Designing a minibinder against a bacterial phosphatidylethanolamine-binding protein

Target sequence: MSISVNSSQFGEGQTIPAKYTCQGENISPPLAWNGLPENTQSLVLIMDDPDAPVGTWVHWVLYNLSPALTGLPEGVATGGKEVADTQQGLNSWKKPGYGGPCPPNGTHRYFFRLYALDVMLNLKAAPTKQQILKAMQNHVLDQGELMGTYRKR

Starting binder sequence: DNISPQGLRFLTEFRANGDLEDMVEIMGVDLSVLNDPEELREFLEELYDTMAEDFAEKGVTLEDLIFFFLYYQ

Here is the predicted structure of the unmutated complex.
Amino acid sequence: MSISVNSSQFGEGQTIPAKYTCQGENISPPLAWNGLPENTQSLVLIMDDPDAPVGTWVHWVLYNLSPALTGLPEGVATGGKEVADTQQGLNSWKKPGYGGPCPPNGTHRYFFRLYALDVMLNLKAAPTKQQILKAMQNHVLDQGELMGTYRKR
Amino acid sequence: DNISPQGLRFLTEFRANGDLEDMVEIMGVDLSVLNDPEELREFLEELYDTMAEDFAEKGVTLEDLIFFFLYYQ
Repeated sequence: MSISVNSSQFGEGQTIPAKYTCQGENISPPLAWNGLPENTQSLVLIMDDPDAPVGTWVHWVLYNLSPALTGLPEGVATGGKEVADTQQGLNSWKKPGYGGPCPPNGTHRYFFRLYALDVMLNLKAAPTKQQILKAMQNHVLDQGELMGTYRKR
Repeated sequence: DNISPQGLRFLTEFRANGDLEDMVEIMGVDLSVLNDPEELREFLEELYDTMAEDFAEKGVTLEDLIFFFLYYQ
């Protein structure tokens, strides 16, 4: 079984509403998922844009999320209750938390990838995407993704 | 030091396509940094720090990036 990742605010391949971008409130979109393997111990969520000029720009890094979660509400914040600060890694702006789409030109693709792991990760505070990927090698039970697009209006 | 052929091809296109300016905007920096050598160097160092593996896959070191934009004509 594979993990299904969805949003109530945009479908696979569809435009991410401006509310969740630099041209709106710049808050995280709501997400929902299902199909987690029974032995899942933690989740990792990574949002990134592979279409930036040099390569991949990382927008959001969450880790050690509870396998009991079936999604996240919009507007997950640092310092909030939905995700502890100790579960939030660094985006490419070198800050914890969500940074919304803000492509300087063209339409970029934004991938929200959820990984189900068979362990909890033991990492120092504020890990990068790369540190997360290294720590989760050989621990990924399954994964799923949702892709949305954005072009500045 | 000589920039590898792969790195030089990448940097040449990167400059020609306006990609440096796009990265300045993505990183939330004022475009005026491109007009001052010391600010440009600082920006390039930050850019490389942020995207080191992506540059390495293109055959570009930090020294290559700085040399290309400040000294290479």

All structures and changes in binding described here come from computer prediction, not from laboratory measurement.

1. What does A52P do? The binder's Ala52 sits in helix 4 and makes no steady contact with the target. The substitution is predicted to be harmless. Pro52 makes no contact either, and although proline often disturbs a helix, it seems tolerated here. The starting design remains the running best.

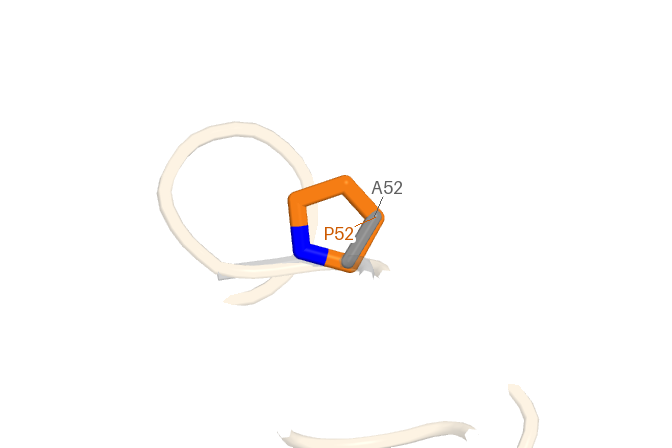
A52P with no target residue near enough to draw, in the close-up colours of gray for the old side chain, orange for the new and blue for the target. Each close-up shows one of several predicted models, with close polar atoms joined by dashes; the text follows the consensus of the predictions, so the two can differ.

2. How does D54M fare? The binder's Asp54, in helix 4, lies against the target's loop residues Val54 and Gly55. This mutant is predicted to be harmful and is dropped. Met54 touches only Val54, while the binder's Met51 loses Gly55 and its Phe55 loses Val54. A long, greasy side chain here may unsettle its neighbors' fit.

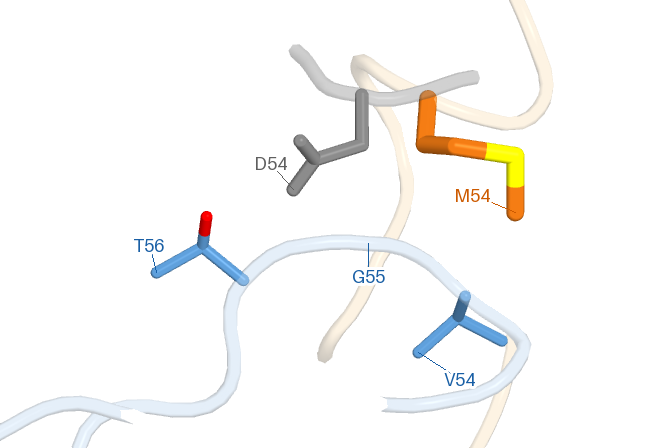
D54M beside the target's Val54, Gly55 and Thr56.

3. What happens with E25N + E46P? The binder's Glu25, in helix 2, rests on the target's Pro104 and forms a salt bridge with Lys152. Its Glu46, in helix 4, pairs with the target's Lys94. Together the substitutions are predicted to be very harmful, and no reliable binding arrangement emerges. Lost charge pairing or a proline-distorted helix could be responsible.

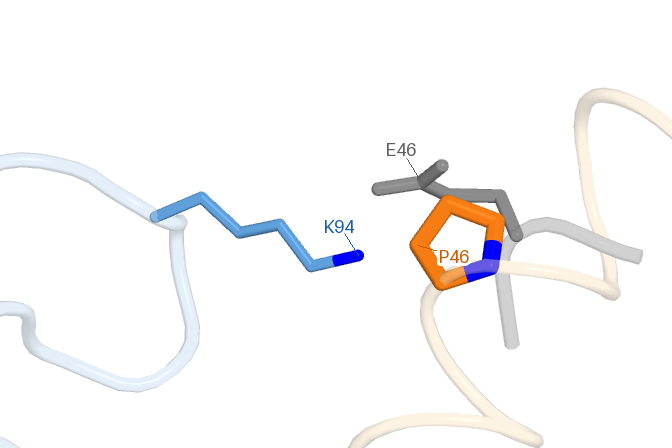
E46P overlaid on the earlier design's pose, near the target's Lys94.

4. What comes of F14E + E53L? The binder's Phe14, in helix 1, covers the target's Pro53 and Val54, while its Glu53, in helix 4, touches and hydrogen-bonds to the target's Gln130. The pair is predicted to be severely harmful, leaving the binder's position uncertain. A charge on a nonpolar patch and the loss of a hydrogen-bonding group are both plausible causes.

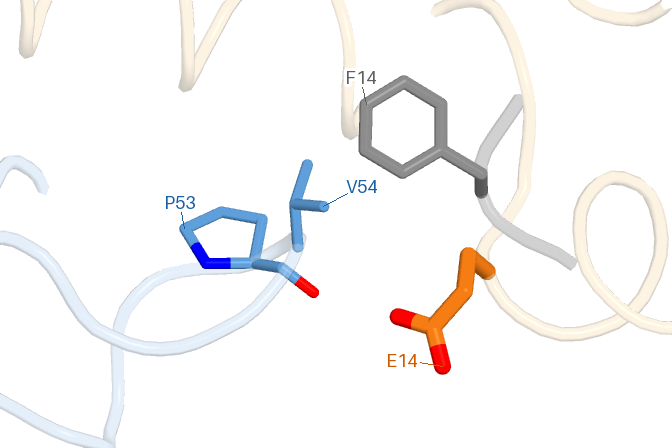
F14E overlaid on the earlier design's pose, near the target's Pro53 and Val54.

5. And F14A on its own? This trims the binder ring that covers the target's Pro53 and Val54 to a methyl group. It is predicted to be very harmful, again with no dependable model of the complex. Because the substitution stands alone, it suggests that position 14 needs nonpolar bulk, whether to cover the target or to support the binder's fold.

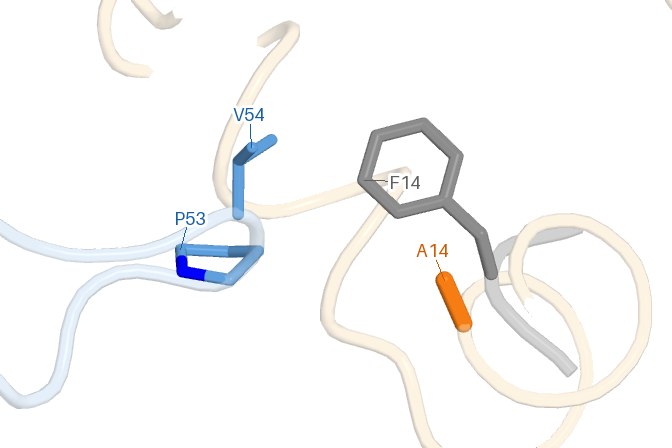
F14A overlaid on the earlier design's pose, near the target's Pro53 and Val54.

6. How does F14W + M51F + F55L compare? The binder's Phe14, Met51 and Phe55 all meet the target's Val54. Phe14 also reaches Pro53, and Met51, in helix 4, reaches Gly55 and Trp57. The combination is predicted to be harmful. Each new side chain keeps its predecessor's partners, but the binder's Asp54 loses Val54. Shape may matter as well as hydrophobicity, though no single substitution can be blamed.

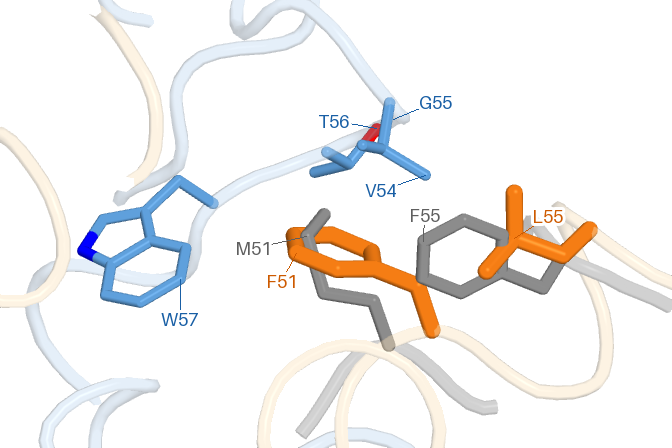
M51F and F55L beside the target's Val54, Gly55, Thr56 and Trp57.

7. What is the effect of D19L + T50Q? The binder's Asp19, in helix 2, touches the target's Pro53, and its Thr50, in helix 4, touches the target's Trp57 and Ser92. The mutant is predicted to be harmful, so the starting design still leads. Leu19 keeps Pro53, while Gln50 keeps its partners, adds Lys94 and hydrogen-bonds to the Ser92 backbone. These richer contacts do not explain the setback.

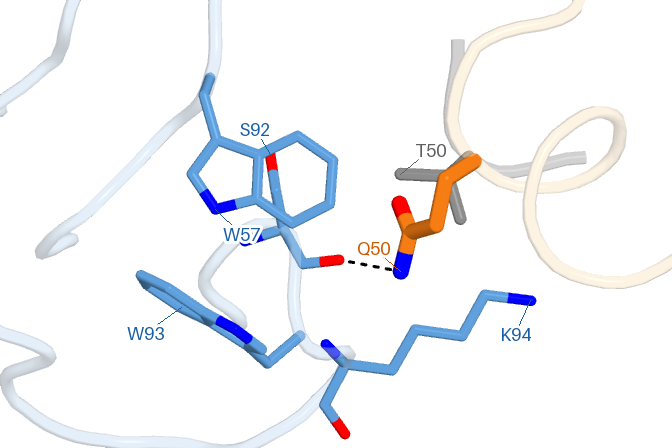
T50Q beside the target's Trp57, Ser92, Trp93 and Lys94.

8. What does Y72A change? The binder's Tyr72 lies in a loop at the end of the chain, with no steady hold on the target. The substitution is predicted to be helpful, and this mutant becomes the running best. Ala72 has no target partner either, so any benefit is presumably indirect.

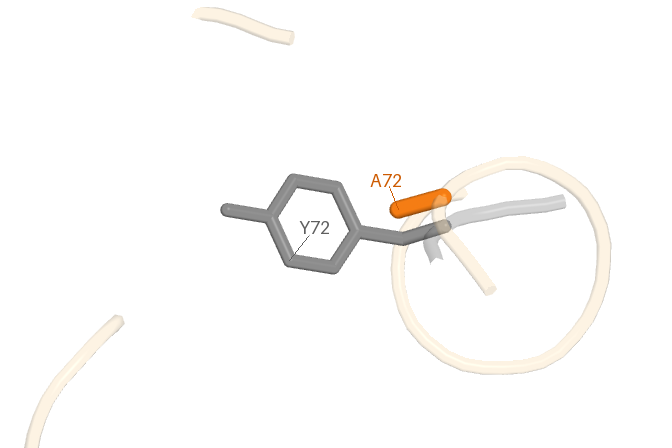
Y72A, with no target residue near enough to draw.

9. Where does E25Q + I26M + D54Q lead? The binder's Glu25 meets the target's Pro104 and Lys152, and its Asp54 meets Val54 and Gly55. Its Ile26, in helix 2, packs against the target's Trp57 and Pro104 and hydrogen-bonds through its own backbone to Trp93. The set is predicted to be harmless, but is not kept. Gln25 loses steady contact, Met26 adds the target's Ala52, and Gln54 trades Val54 for a hydrogen bond to the Thr56 backbone. The binder's Lys58 also loses its hydrogen bond to the target's Val54 backbone. Gains and losses may cancel.

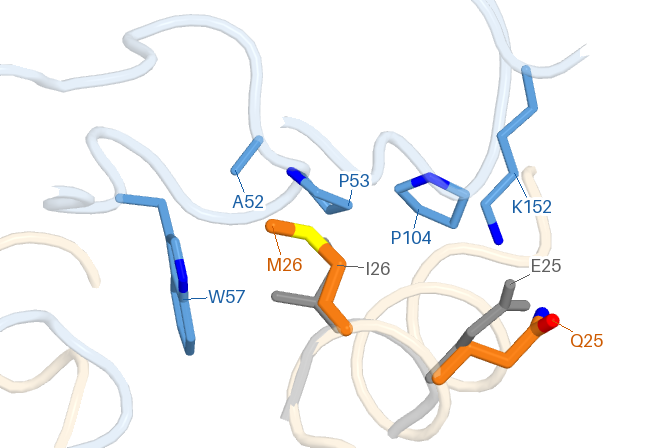
I26M and E25Q beside the target's Ala52, Pro53, Trp57, Pro104 and Lys152.

10. What about K58N? In the running best, the binder's Lys58, in helix 4, hydrogen-bonds to the backbone of the target's Val54. This substitution is predicted to be very harmful, and the binder can no longer be placed with confidence. Asparagine is shorter, uncharged and less suited to a helix. These properties may matter more than the bond itself, which mutant 9 lost at no net cost.

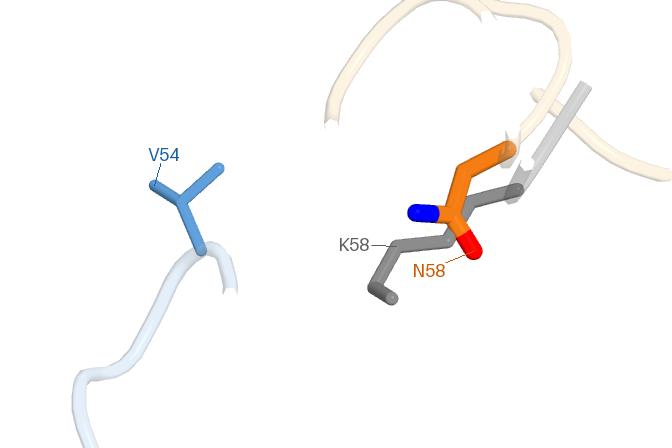
K58N near the target's Val54.

11. How does G7A + M51Y turn out? The binder's Gly7, in helix 1, has no steady target contact, while its Met51 lies across the target's Val54, Gly55 and Trp57. The pair is predicted to be helpful and joins Y72A in the running best. Tyr51 keeps those partners, adds Thr56 and hydrogen-bonds to the Gly55 backbone, although the binder's Asp54 largely withdraws from Val54 and Gly55. Ala7 stays off the interface. Tyrosine's hydroxyl may suit the loop's backbone, and alanine may steady the helix, but this mutant cannot separate the two.

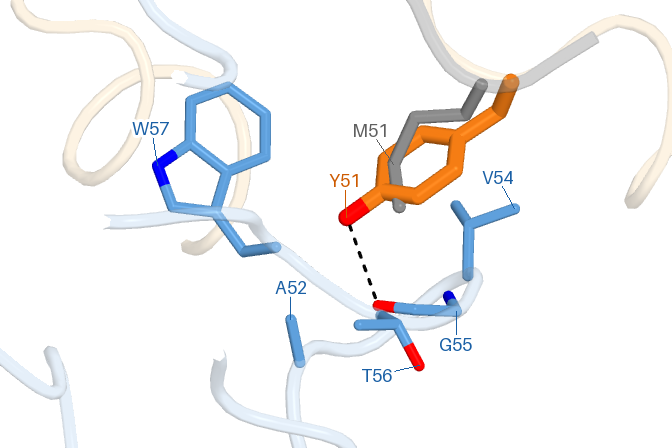
M51Y beside the target's Ala52, Val54, Gly55, Thr56 and Trp57.

12. What follows from D19Q + L31P + E63D? The binder's Asp19 touches the target's Pro53, whereas its Leu31 (helix 3) and Glu63 (helix 5) have no steady partners there. The substitutions are predicted to be harmless together and are not carried forward. Gln19 still meets Pro53 and the other two remain off the interface, which fits the unchanged result.

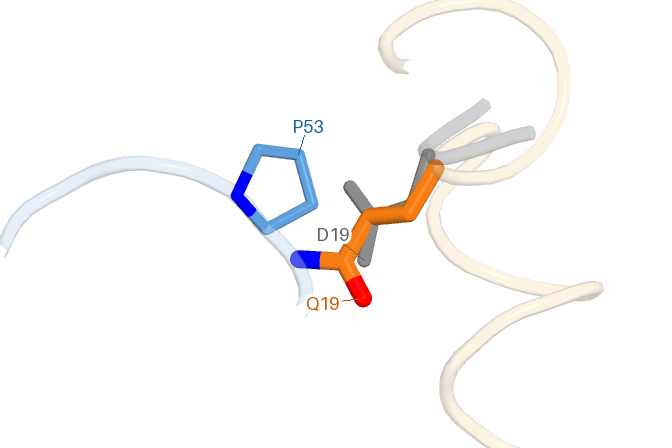
D19Q beside the target's Pro53.

13. How does M23R do? The binder's Met23, in helix 2, nestles against the target's Pro53, Val54 and Trp57. Arginine here is predicted to be highly harmful, and no trustworthy complex results. The likely reason is that these nonpolar partners offer little to compensate a buried charge.

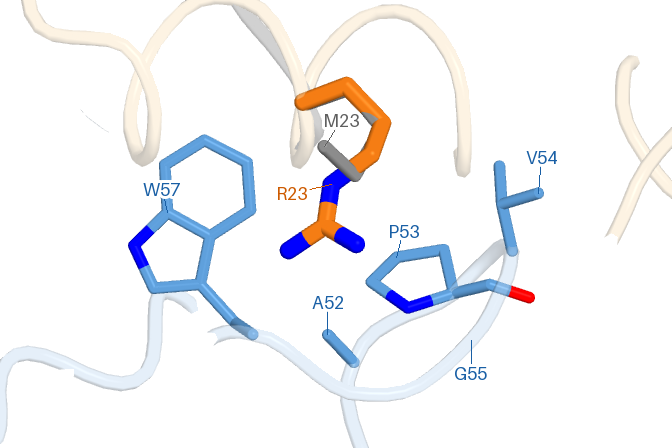
M23R overlaid on the earlier design's pose, near the target's Ala52, Pro53, Val54, Gly55 and Trp57.

14. What does M27W + D54Q bring? The binder's Met27, in helix 2, leans on the target's Trp57, and its Asp54 now only grazes the target's Val54 and Gly55. This mutant is predicted to be very harmful. The binder's Trp27 still meets Trp57, Gln54 just brushes Val54, and Lys58 loses its hydrogen bond. Since D54Q was tolerated in mutant 9, the bulky tryptophan is the likelier culprit, though the surrounding sequence differs.

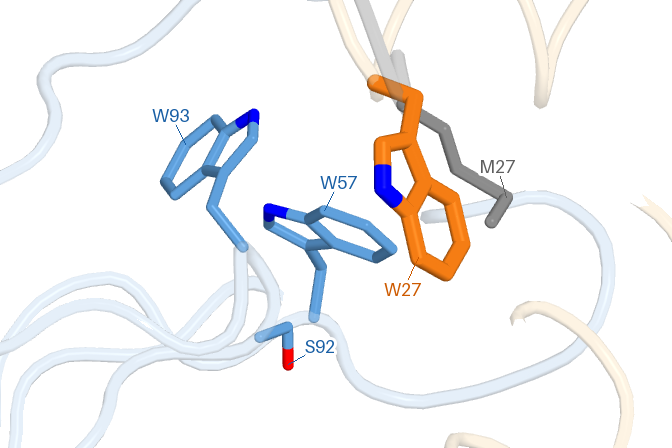
M27W beside the target's Trp57, Ser92 and Trp93.

15. What happens with Y51M alone? The binder's Tyr51 spans the target's Val54 through Trp57 and hydrogen-bonds to the Gly55 backbone. Restoring methionine is predicted to be harmful, so tyrosine stays. Met51 gives up Thr56 and the hydrogen bond, while the binder's Thr50 regains Ser92 and its Asp54 regains Val54 and Gly55. Tyrosine's extra reach and polar tip appear to be worth more in this setting.

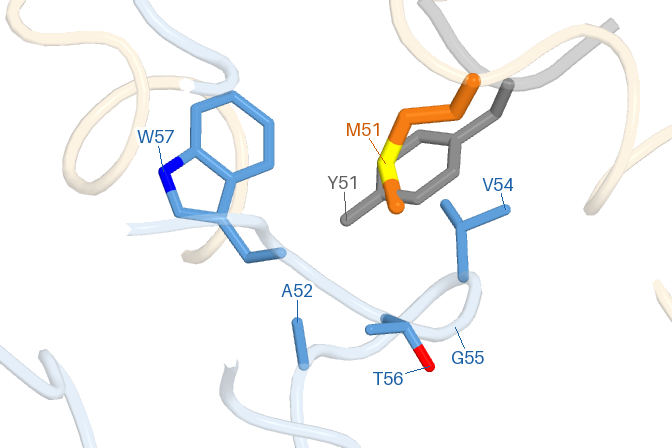
Y51M beside the target's Ala52, Val54, Gly55, Thr56 and Trp57.

16. How does E13S + D19Q + Y51M fare? The binder's Glu13, in helix 1, has no steady target contact, its Asp19 touches Pro53, and its Tyr51 spans the target's Val54 through Trp57. The combination is predicted to be helpful and becomes the running best. Ser13 stays clear, Gln19 keeps Pro53, and Met51 again gives up Thr56 and the bond to Gly55. The binder's Asp54 returns to Val54 and Gly55 and now hydrogen-bonds to the Thr56 backbone, while Lys58 loses its bond. Since Y51M alone was unfavorable, the gain probably depends on one or both accompanying substitutions, each of which removes a negative charge.

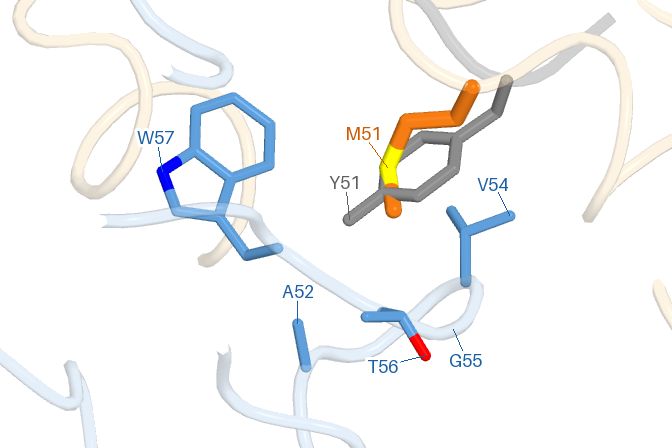
Y51M, as part of mutant 16, beside the target's Ala52, Val54, Gly55, Thr56 and Trp57.

17. What does D22V do? The binder's Asp22, in helix 2, touches the target's Pro104 and hydrogen-bonds to Asn105. The substitution is predicted to be very harmful and is set aside. Val22 rests on Pro53 and Pro104 but cannot make that bond. The binder's Ile26 also loses a contact with Pro53, and its Asp54 loses the bond to Thr56. Nonpolar packing seems a poor replacement for this polar anchor.

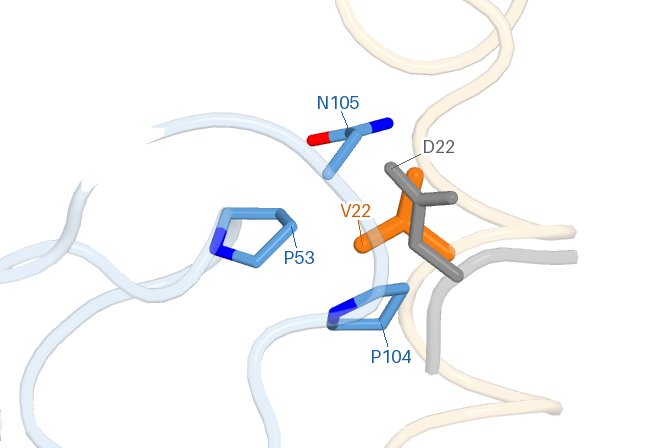
D22V beside the target's Pro53, Pro104 and Asn105.

The best design overall is mutant 16, which differs from the start by G7A + E13S + D19Q + Y72A. Its interface is modelled with confidence, and it is predicted to bind far better than the starting design, although only position 19 among those changed touches the target.

Final binder sequence: DNISPQALRFLTSFRANGQLEDMVEIMGVDLSVLNDPEELREFLEELYDTMAEDFAEKGVTLEDLIFFFLYAQ

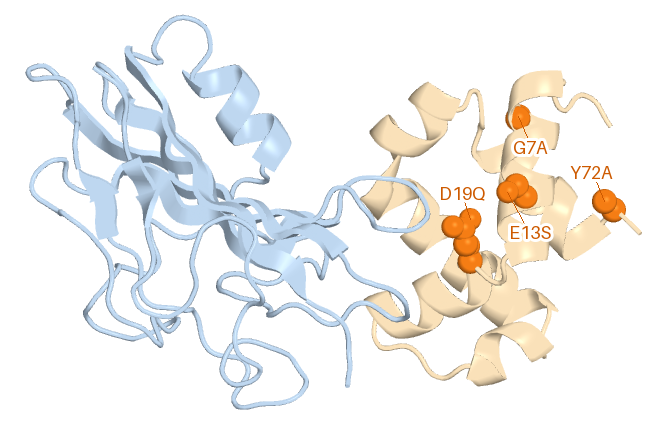
The whole final complex, with the target pale blue, the binder pale orange and the side chains that differ from the start as orange spheres.

The predictions favor a nonpolar core over the target's Pro53, Val54, Gly55 and Trp57, supplied by the binder's Phe14, Met23, Ile26, Met27, Met51 and Phe55. Position 14 appears to need bulk and position 23 an uncharged, hydrophobic side chain. Position 51 accepts methionine or tyrosine, with tyrosine ahead in the one direct comparison.

Around that core, they favor polar residues. The binder's Asp22 pairs with the target's Asn105, and a polar side chain at binder position 54 can reach the Thr56 backbone. Lysine is preferred to asparagine at 58, even though its hydrogen bond is absent from the final model. The design also keeps Glu25 against the target's Lys152, Glu46 and Asp49 against Lys94, and Glu53 against Gln130, though none was tested alone.

The predictions argue against shrinking Phe14, charging position 23, making positions 22 or 54 hydrophobic and, less certainly, putting tryptophan at 27. They favor preserving the core and its polar rim while exploring substitutions outside the interface.